# Mutating a minibinder against a bacterial PfkB domain protein

The target was a bacterial carbohydrate kinase PfkB domain-containing protein.

Target sequence: MKILVFTEGTILIDGAWAGLPREEMIRRSRLGQGLGNFGSSVPAGQAAAKLQGWLRQGAEIHYLTSRTKPDEVEAIRQVLRRHTFPEGRIWYRLAGERYADVAACVTPDVLIEDDCESIGGEAEMTYPHLRADLKARIVSIVVTEFGGIDHLPDDVQSLVSSG

Starting minibinder: PPPPPPTEEEREAAAEELVRLLREFPATLSKLPPEQREAYVEAIAATLEALARIAGVDEFAVRERLRDLEEMERQQ

Structure prediction before any mutation:
Amino acid sequence: MKILVFTEGTILIDGAWAGLPREEMIRRSRLGQGLGNFGSSVPAGQAAAKLQGWLRQGAEIHYLTSRTKPDEVEAIRQVLRRHTFPEGRIWYRLAGERYADVAACVTPDVLIEDDCESIGGEAEMTYPHLRADLKARIVSIVVTEFGGIDHLPDDVQSLVSSG
Amino acid sequence: PPPPPPTEEEREAAAEELVRLLREFPATLSKLPPEQREAYVEAIAATLEALARIAGVDEFAVRERLRDLEEMERQQ
């Protein structure tokens, strides 16, 4: 099972916002606040343990980042390693691409992303912009921005059976 | 003398064309007879490199994306 999971806002939050209520993170994000240093990001909840559990069940873990610059992508890689996220390829957009273009290249079985509440919602998401044949094949799981993934099933097969 | 740098309009047009070619590449490749695919990939790679230079996009990242798309299509 190939899982593509978005990083910023889904499994990573600004390290300076650790412990803040989700609504406060939304408020700050709407004001354009946040660290410019992506290397200071921290996990949302127990996201690393969740993904490690899916990996142990045979999942292939892939990451999708909002970053487009190589040094920022590398900072995300170091954060994932530091916080014991499973090893996986980090995908990012080229200039002019949309997230849906990247997802079409990955062709995951499951796409996990947040609802992008603070930054434009559906317009900034991946799944709504996939071509119809991919939408039919890919299971979409949407979590609240900054809400993490702890509530998702521990059993990896339940991701595709629960929708 | 070296050519003048591209204008913002030229960079944007090159980036749009680069993305269009990447989006079309898998479908075009799959329709070609197997013996024509390598030549097509070489031609597209050269075109994408030229567009990347104009757009200011990292040529290595473009080649990596083309390789990913080729691999994805080969697995189908």

All structures and binding outcomes described here were predicted computationally, and none was measured.

## The first and third helices and their neighbouring loops

Step 1 mutated the binder's Pro2 to Ser, Arg23 to Thr and Met72 to Asn, and predicted affinity decreased sharply against the parent (the best design so far, here the starting one). Arg23, in helix 1, had formed a salt bridge with the target's Asp101, and Met72, in helix 3, had packed against the target's Thr107. Pro2 lay in a loop without steady contact. The variant could not be placed confidently on the target, and no single mutation could be blamed.

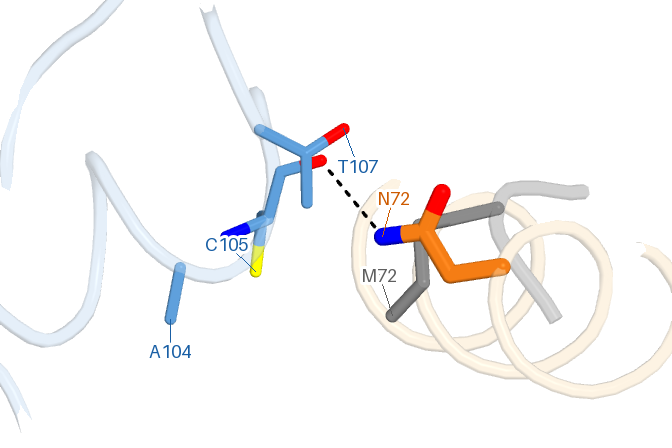
Met72 to Asn, with the old side chain in gray, the new one in orange and the target's Ala104, Cys105 and Thr107 in blue. Throughout, dashed lines are the polar contacts of just the one model drawn; the text follows the consensus of the predictions, so the two can differ.

In step 2, Val57 to Ala left the modelled interaction about as strong as before. This loop valine had only grazed the target's Ala95, and the shorter alanine made no lasting contact, which suggested that the touch had contributed little. The parent was kept.

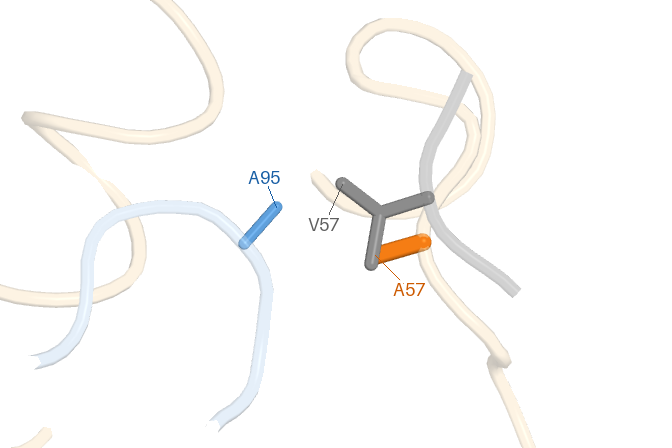
Val57 to Ala beside the target's Ala95.

Step 3 combined Arg23 to Val, Ala61 to Val and Leu69 to Val, and scored far below the parent. In helix 3, Ala61 had brushed the target's Tyr92 and Leu94, while Leu69 had rested on its Cys105. Valine could not reproduce the Arg23 salt bridge, and its branching near the backbone suits helices poorly. Without a reliable pose, these possible costs could not be separated.

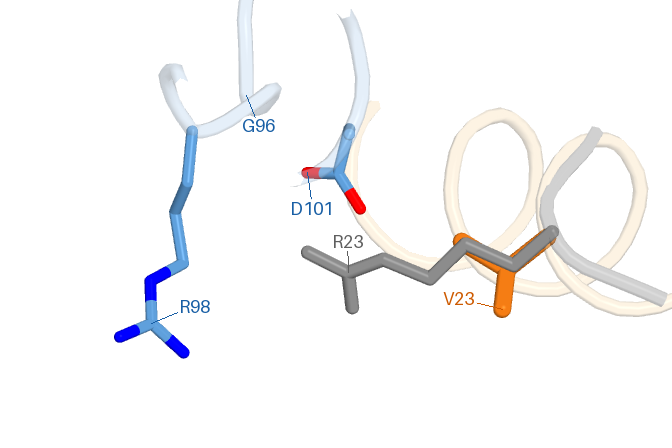
Arg23 to Val, laid onto the parent's pose, near the target's Gly96, Arg98 and Asp101.

The modelled interface also deteriorated greatly in step 4, with Leu22 to Ser, Arg23 to Pro and Ala61 to His. Leu22, in helix 1, had lightly touched the target's Leu94 and Glu97. Serine removed most of that hydrophobic side chain, proline risked breaking the helix, and histidine added bulk near the target's Tyr92. Any of these might explain why no convincing complex emerged.

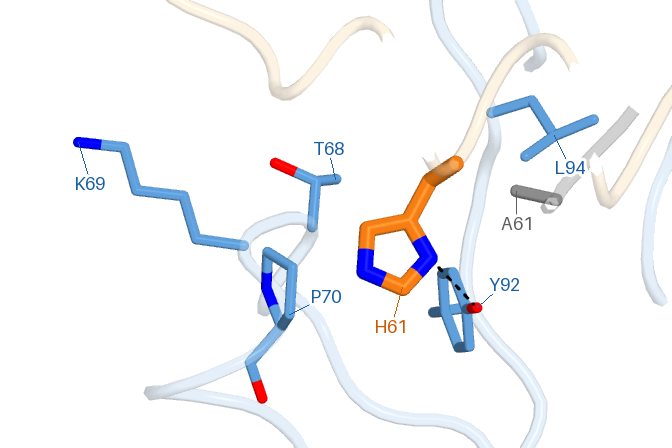
Ala61 to His among the target's Thr68, Lys69, Pro70, Tyr92 and Leu94.

Step 5 changed only Val19 to Met, and the design became less likely to bind, by the model. The helix 1 valine had packed against Gly96 and Glu97 in a target loop. The methionine variant had no dependable pose, perhaps because a long, flexible side chain fitted this close approach less well than a compact one. The starting design remained the parent.

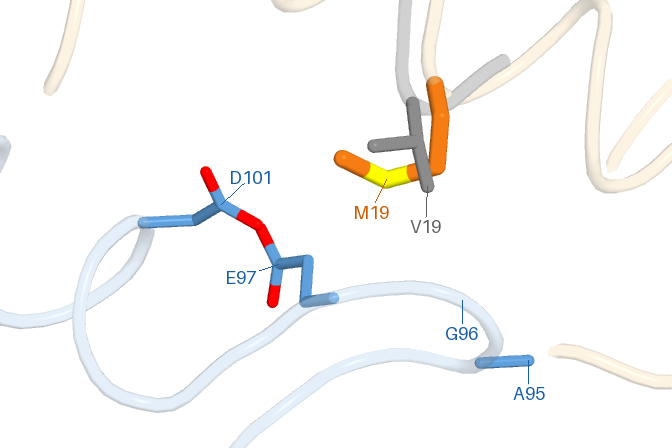
Val19 to Met next to the target's Ala95, Gly96, Glu97 and Asp101.

## Helix 3 along the target's Cys105, Trp91 and Tyr92

With Leu69 to Val alone, in step 6, the modelled interface improved. Valine packed on the target's Cys105 just as leucine had, and the differences lay elsewhere. The binder's Glu64 gained a hydrogen bond to the target's Tyr92, Asp68 began packing on the target's Arg89, and Met72 moved from the target's Thr107 to its His62. The shorter side chain may have let helix 3 settle differently against the target's strands. This design became the parent, and it implied that Val69 alone had not caused the decline in step 3.

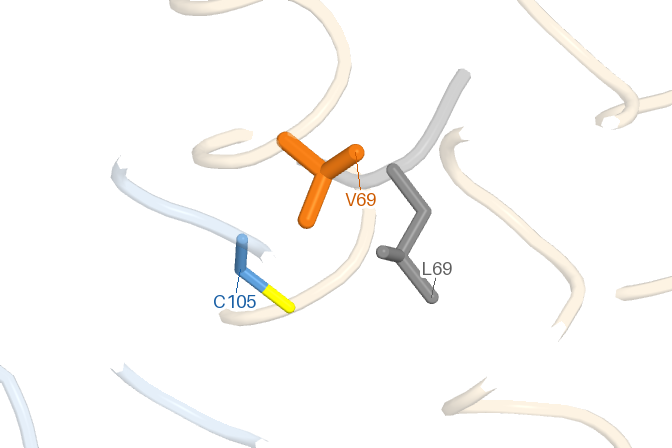
Leu69 to Val against the target's Cys105.

Step 7, Met72 to Asn, scored about level with the new parent. Methionine had lain against the target's His62 and Trp91. Asparagine kept the Trp91 contact and hydrogen-bonded to the target's Lys2 and to the backbone of its Cys105 and Val106. The binder's Arg65 and Val69 also came to rest on that tryptophan. Polar contacts apparently made up for lost hydrophobic packing, but with no net gain the mutation was not kept.

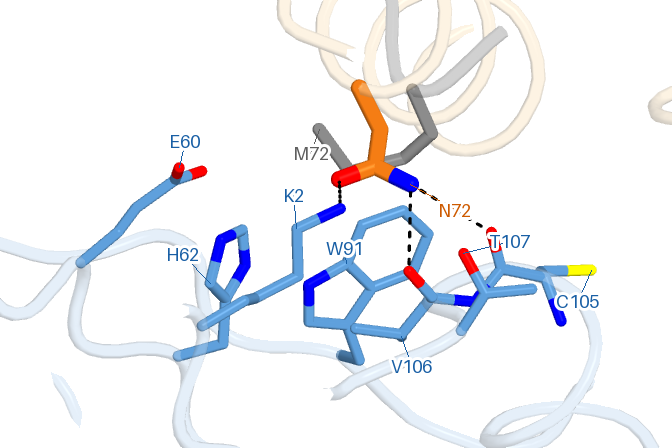
Met72 to Asn surrounded by the target's Lys2, Glu60, His62, Trp91, Cys105, Val106 and Thr107.

In step 8, Ala61 to Asn, Arg65 to Asn and Glu71 to Asp made the modelled interaction much weaker. Arg65, in helix 3, had hydrogen-bonded to the backbone of the target's Tyr92, packed on its Leu94 and formed a salt bridge with its Glu97. Ala61 and Glu71 had been marginal contacts, the latter near the target's Arg89. Asparagine lacks arginine's reach and charge, a plausible but unisolated reason for the loss of a well-defined pose.

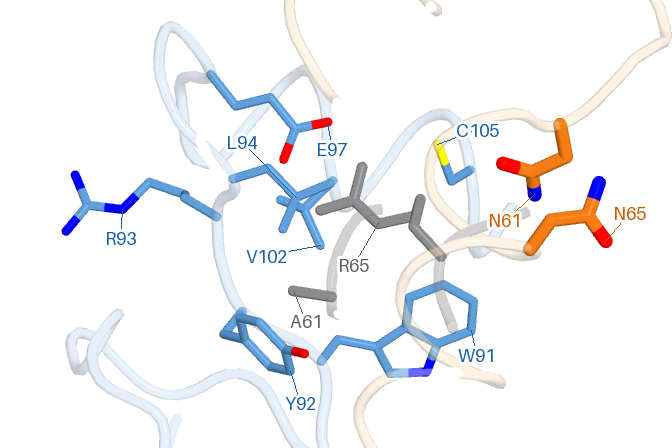
Arg65 to Asn and Ala61 to Asn, with the target's Trp91 to Leu94, Glu97, Val102 and Cys105.

Predicted affinity decreased steeply again in step 9, which mutated Val19 to Gln, Ala61 to Asn and Arg65 to Asp. Aspartate put a negative charge where arginine had paired with the target's Glu97, and glutamine replaced the compact valine that had packed on the same loop. The prediction found no clear binding arrangement, so repulsion was only one candidate cause. The parent stayed.

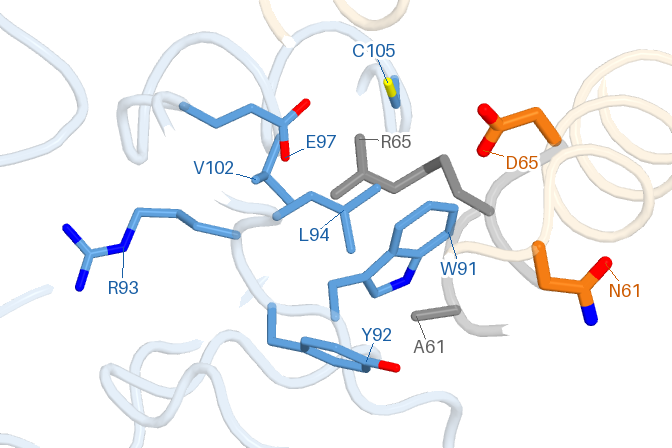
Arg65 to Asp and Ala61 to Asn, laid onto the parent's pose, facing the target's Trp91 to Leu94, Glu97, Val102 and Cys105.

## Contacts from the target's Asp101 to its Arg89

Step 10 mutated Arg23 to Ser, and predicted affinity hardly changed. Arginine had bridged to the target's Asp101 but also sat near the like charge of its Arg98. Serine gave up both and only skimmed the target's Asp101, Ala104, Cys105 and Arg131. Meanwhile the binder's Val19 traded the target's Gly96 for Asp101, and Arg65 added packing on the target's Trp91 and Cys105. The salt bridge thus seemed dispensable, possibly because repulsion had offset it. The mutation was not adopted at this step.

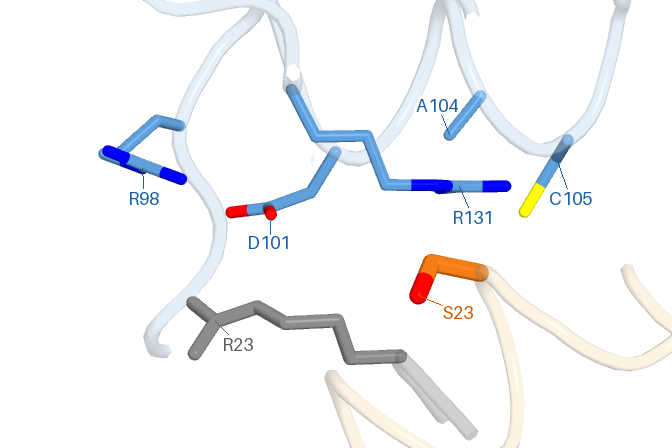
Arg23 to Ser near the target's Arg98, Asp101, Ala104, Cys105 and Arg131.

Arg65 to Trp, in step 11, left the design far less likely to bind, by the model. A rigid, neutral ring could not pair with the target's Glu97 and was unlikely to reach the target's Tyr92 backbone in the same way, even if it could cover Leu94. No trustworthy pose remained. As a lone mutation, this was direct evidence that the arginine mattered.

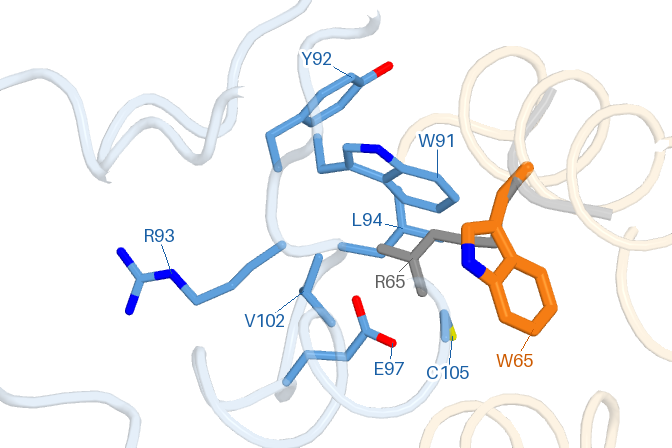
Arg65 to Trp, laid onto the parent's pose, by the target's Trp91 to Leu94, Glu97, Val102 and Cys105.

Step 12 brought together Pro26 to Ala, Ala61 to Gly and Asp68 to Asn, and the modelled interface deteriorated severely. Pro26, in helix 1, had packed on the target's Cys105. Asp68 had lain against the target's Arg89 and Trp91, forming a salt bridge with the arginine. The mutations removed a ring and a charge, and glycine may have loosened helix 3, but the uncertain pose gave no way to weigh these effects.

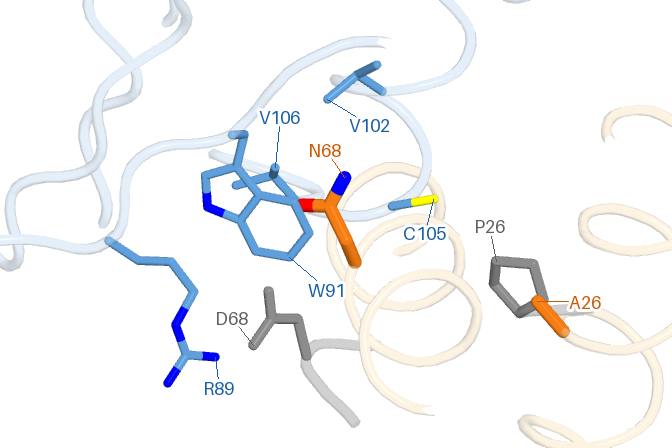
Asp68 to Asn and Pro26 to Ala, laid onto the parent's pose, with the target's Arg89, Trp91, Val102, Cys105 and Val106.

In step 13, Arg23 to Ser, Val69 to Thr and Glu73 to Ala scored far above the parent and were all carried forward. Position 23 exchanged its mixed charge interactions for a backbone hydrogen bond with the target's Arg131. Threonine, shaped much like valine, still packed on the target's Cys105, and position 73 in helix 3 had no steady contact before or after. New packing joined the binder's Val19 to the target's Asp101, Pro26 to its Thr107 and Arg65 to its Trp91. Ser23 alone had been neutral, so the gain presumably involved one or both of the other mutations.

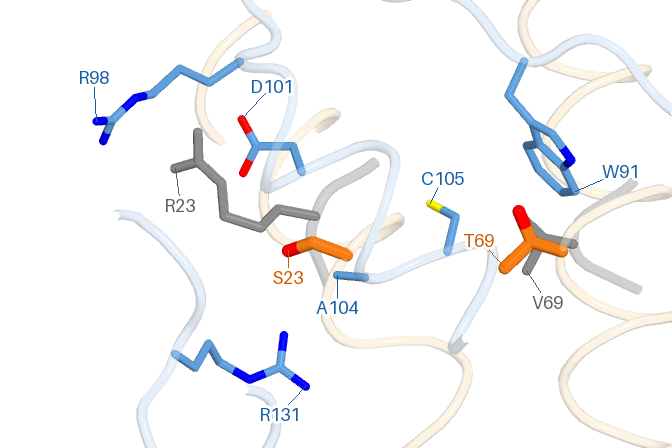
Arg23 to Ser and Val69 to Thr, with the target's Trp91, Arg98, Asp101, Ala104, Cys105 and Arg131.

## Side chains around the target's Trp91 and Leu94

Step 14 mutated Met72 to Trp, and the modelled interaction became far weaker. In the new parent, methionine had nestled among the target's Lys2, His62, Trp91 and Val106. The tryptophan variant could not be positioned with confidence. Since the smaller asparagine had been tolerated in an earlier parent, excess bulk was the likeliest explanation.

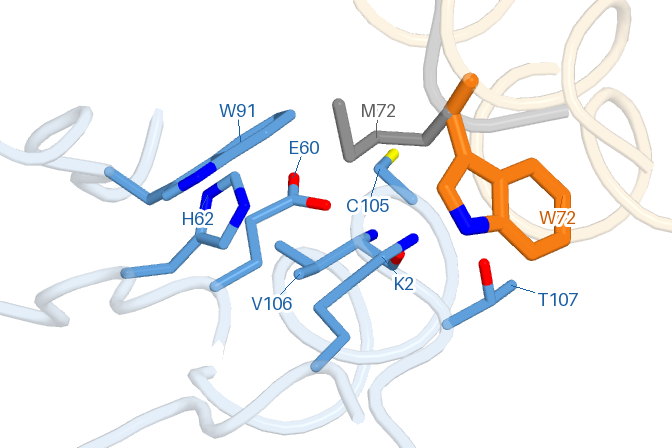
Met72 to Trp, laid onto the parent's pose, amid the target's Lys2, Glu60, His62, Trp91, Cys105, Val106 and Thr107.

Leu22 to Lys, in step 15, caused a large decrease in predicted affinity and left the pose unresolved. Leucine had made only glancing contact with the target's Leu94, Glu97 and Cys105, too little to explain the result. It may have supported the binder's own helix packing, or the charge may have been poorly tolerated beside a largely nonpolar patch.

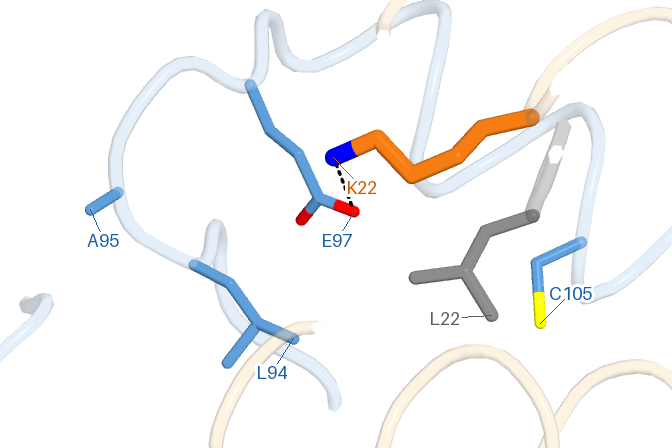
Leu22 to Lys near the target's Leu94, Ala95, Glu97 and Cys105.

Step 16, Asp68 to Gln, scored below the parent. Glutamine still packed against the target's Arg89 and Trp91, but the salt bridge to that arginine was gone. Because the packing partners were unchanged, the negative charge appeared to be what counted, and aspartate was retained.

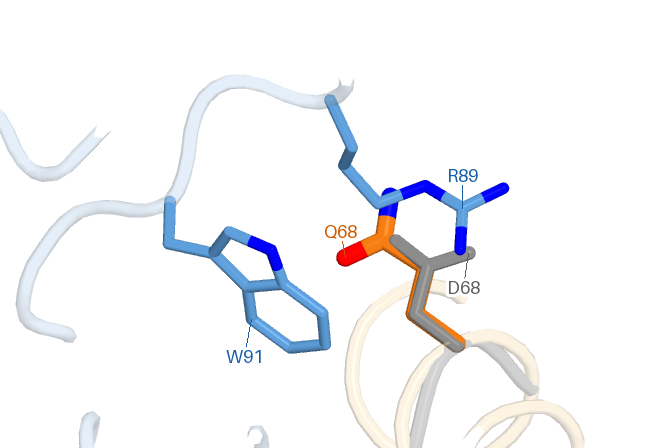
Asp68 to Gln against the target's Arg89 and Trp91.

In step 17, Leu22 to Ile, Glu64 to Ile and Arg65 to Leu made the design much less likely to bind, by the model, and the mutations were discarded. Leu22 and Glu64 had been slight contacts, the latter with the target's Tyr92. Arg65 had packed on the target's Trp91, Leu94, Val102 and Cys105 while holding its hydrogen bond and salt bridge. Leucine offered only the hydrophobic part of that role, which may explain the lack of a credible pose, although the isoleucines could also have contributed.

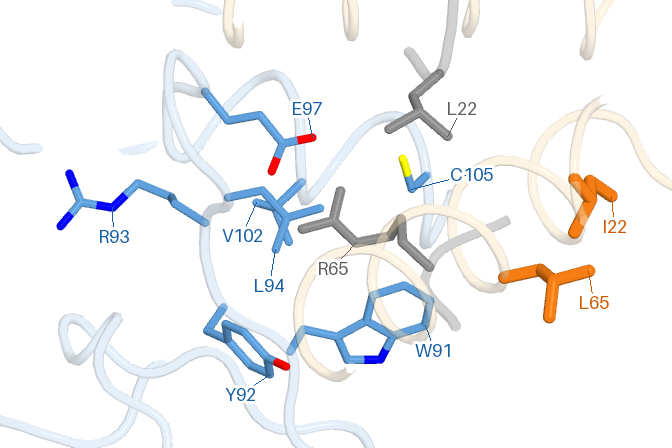
Arg65 to Leu and Leu22 to Ile, with the target's Trp91 to Leu94, Glu97, Val102 and Cys105.

## The whole interface

The best design came from step 13. It differed from the start by Arg23 to Ser, Leu69 to Thr (by way of valine) and Glu73 to Ala, and its modelled interface was confident and much improved.

Final minibinder: PPPPPPTEEEREAAAEELVRLLSEFPATLSKLPPEQREAYVEAIAATLEALARIAGVDEFAVRERLRDTEEMARQQ

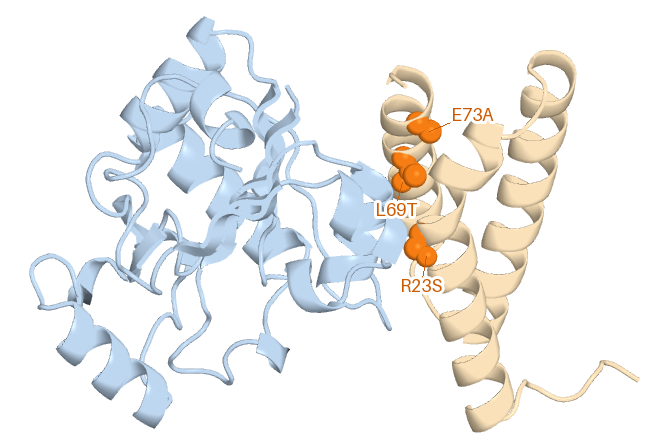
The final complex, with the target in pale blue, the binder in pale orange and the side chains that differ from the start as orange spheres.

The predictions favored an interface built on helix 3, with arginine at binder position 65. Its long side chain packed on the target's Trp91, Leu94, Val102 and Cys105, bonded to the Tyr92 backbone and paired with Glu97. Every variant lacking it fared far worse, though only tryptophan was tested alone. Position 68 favored a negative charge facing the target's Arg89, and position 69 a small branched side chain on the target's Cys105. Position 72 accepted methionine or asparagine. In the final model, the binder's Glu71 also formed a salt bridge with the target's Arg89, and Gln75 hydrogen-bonded to the target's Lys2 and Glu60, though neither was tested alone.

On helix 1, the predictions favored a compact valine at 19 against the target's Glu97 and Asp101, and retention of Leu22. Serine sufficed at 23, near the target's Arg131, while Pro26 packed on the target's Thr107. The changes they argued against were tryptophan at 65 or 72, methionine at 19, lysine at 22 and loss of the charge at 68. Replacing Ala61 always accompanied a large predicted decline, but it was never tried alone, so its own requirements remained open.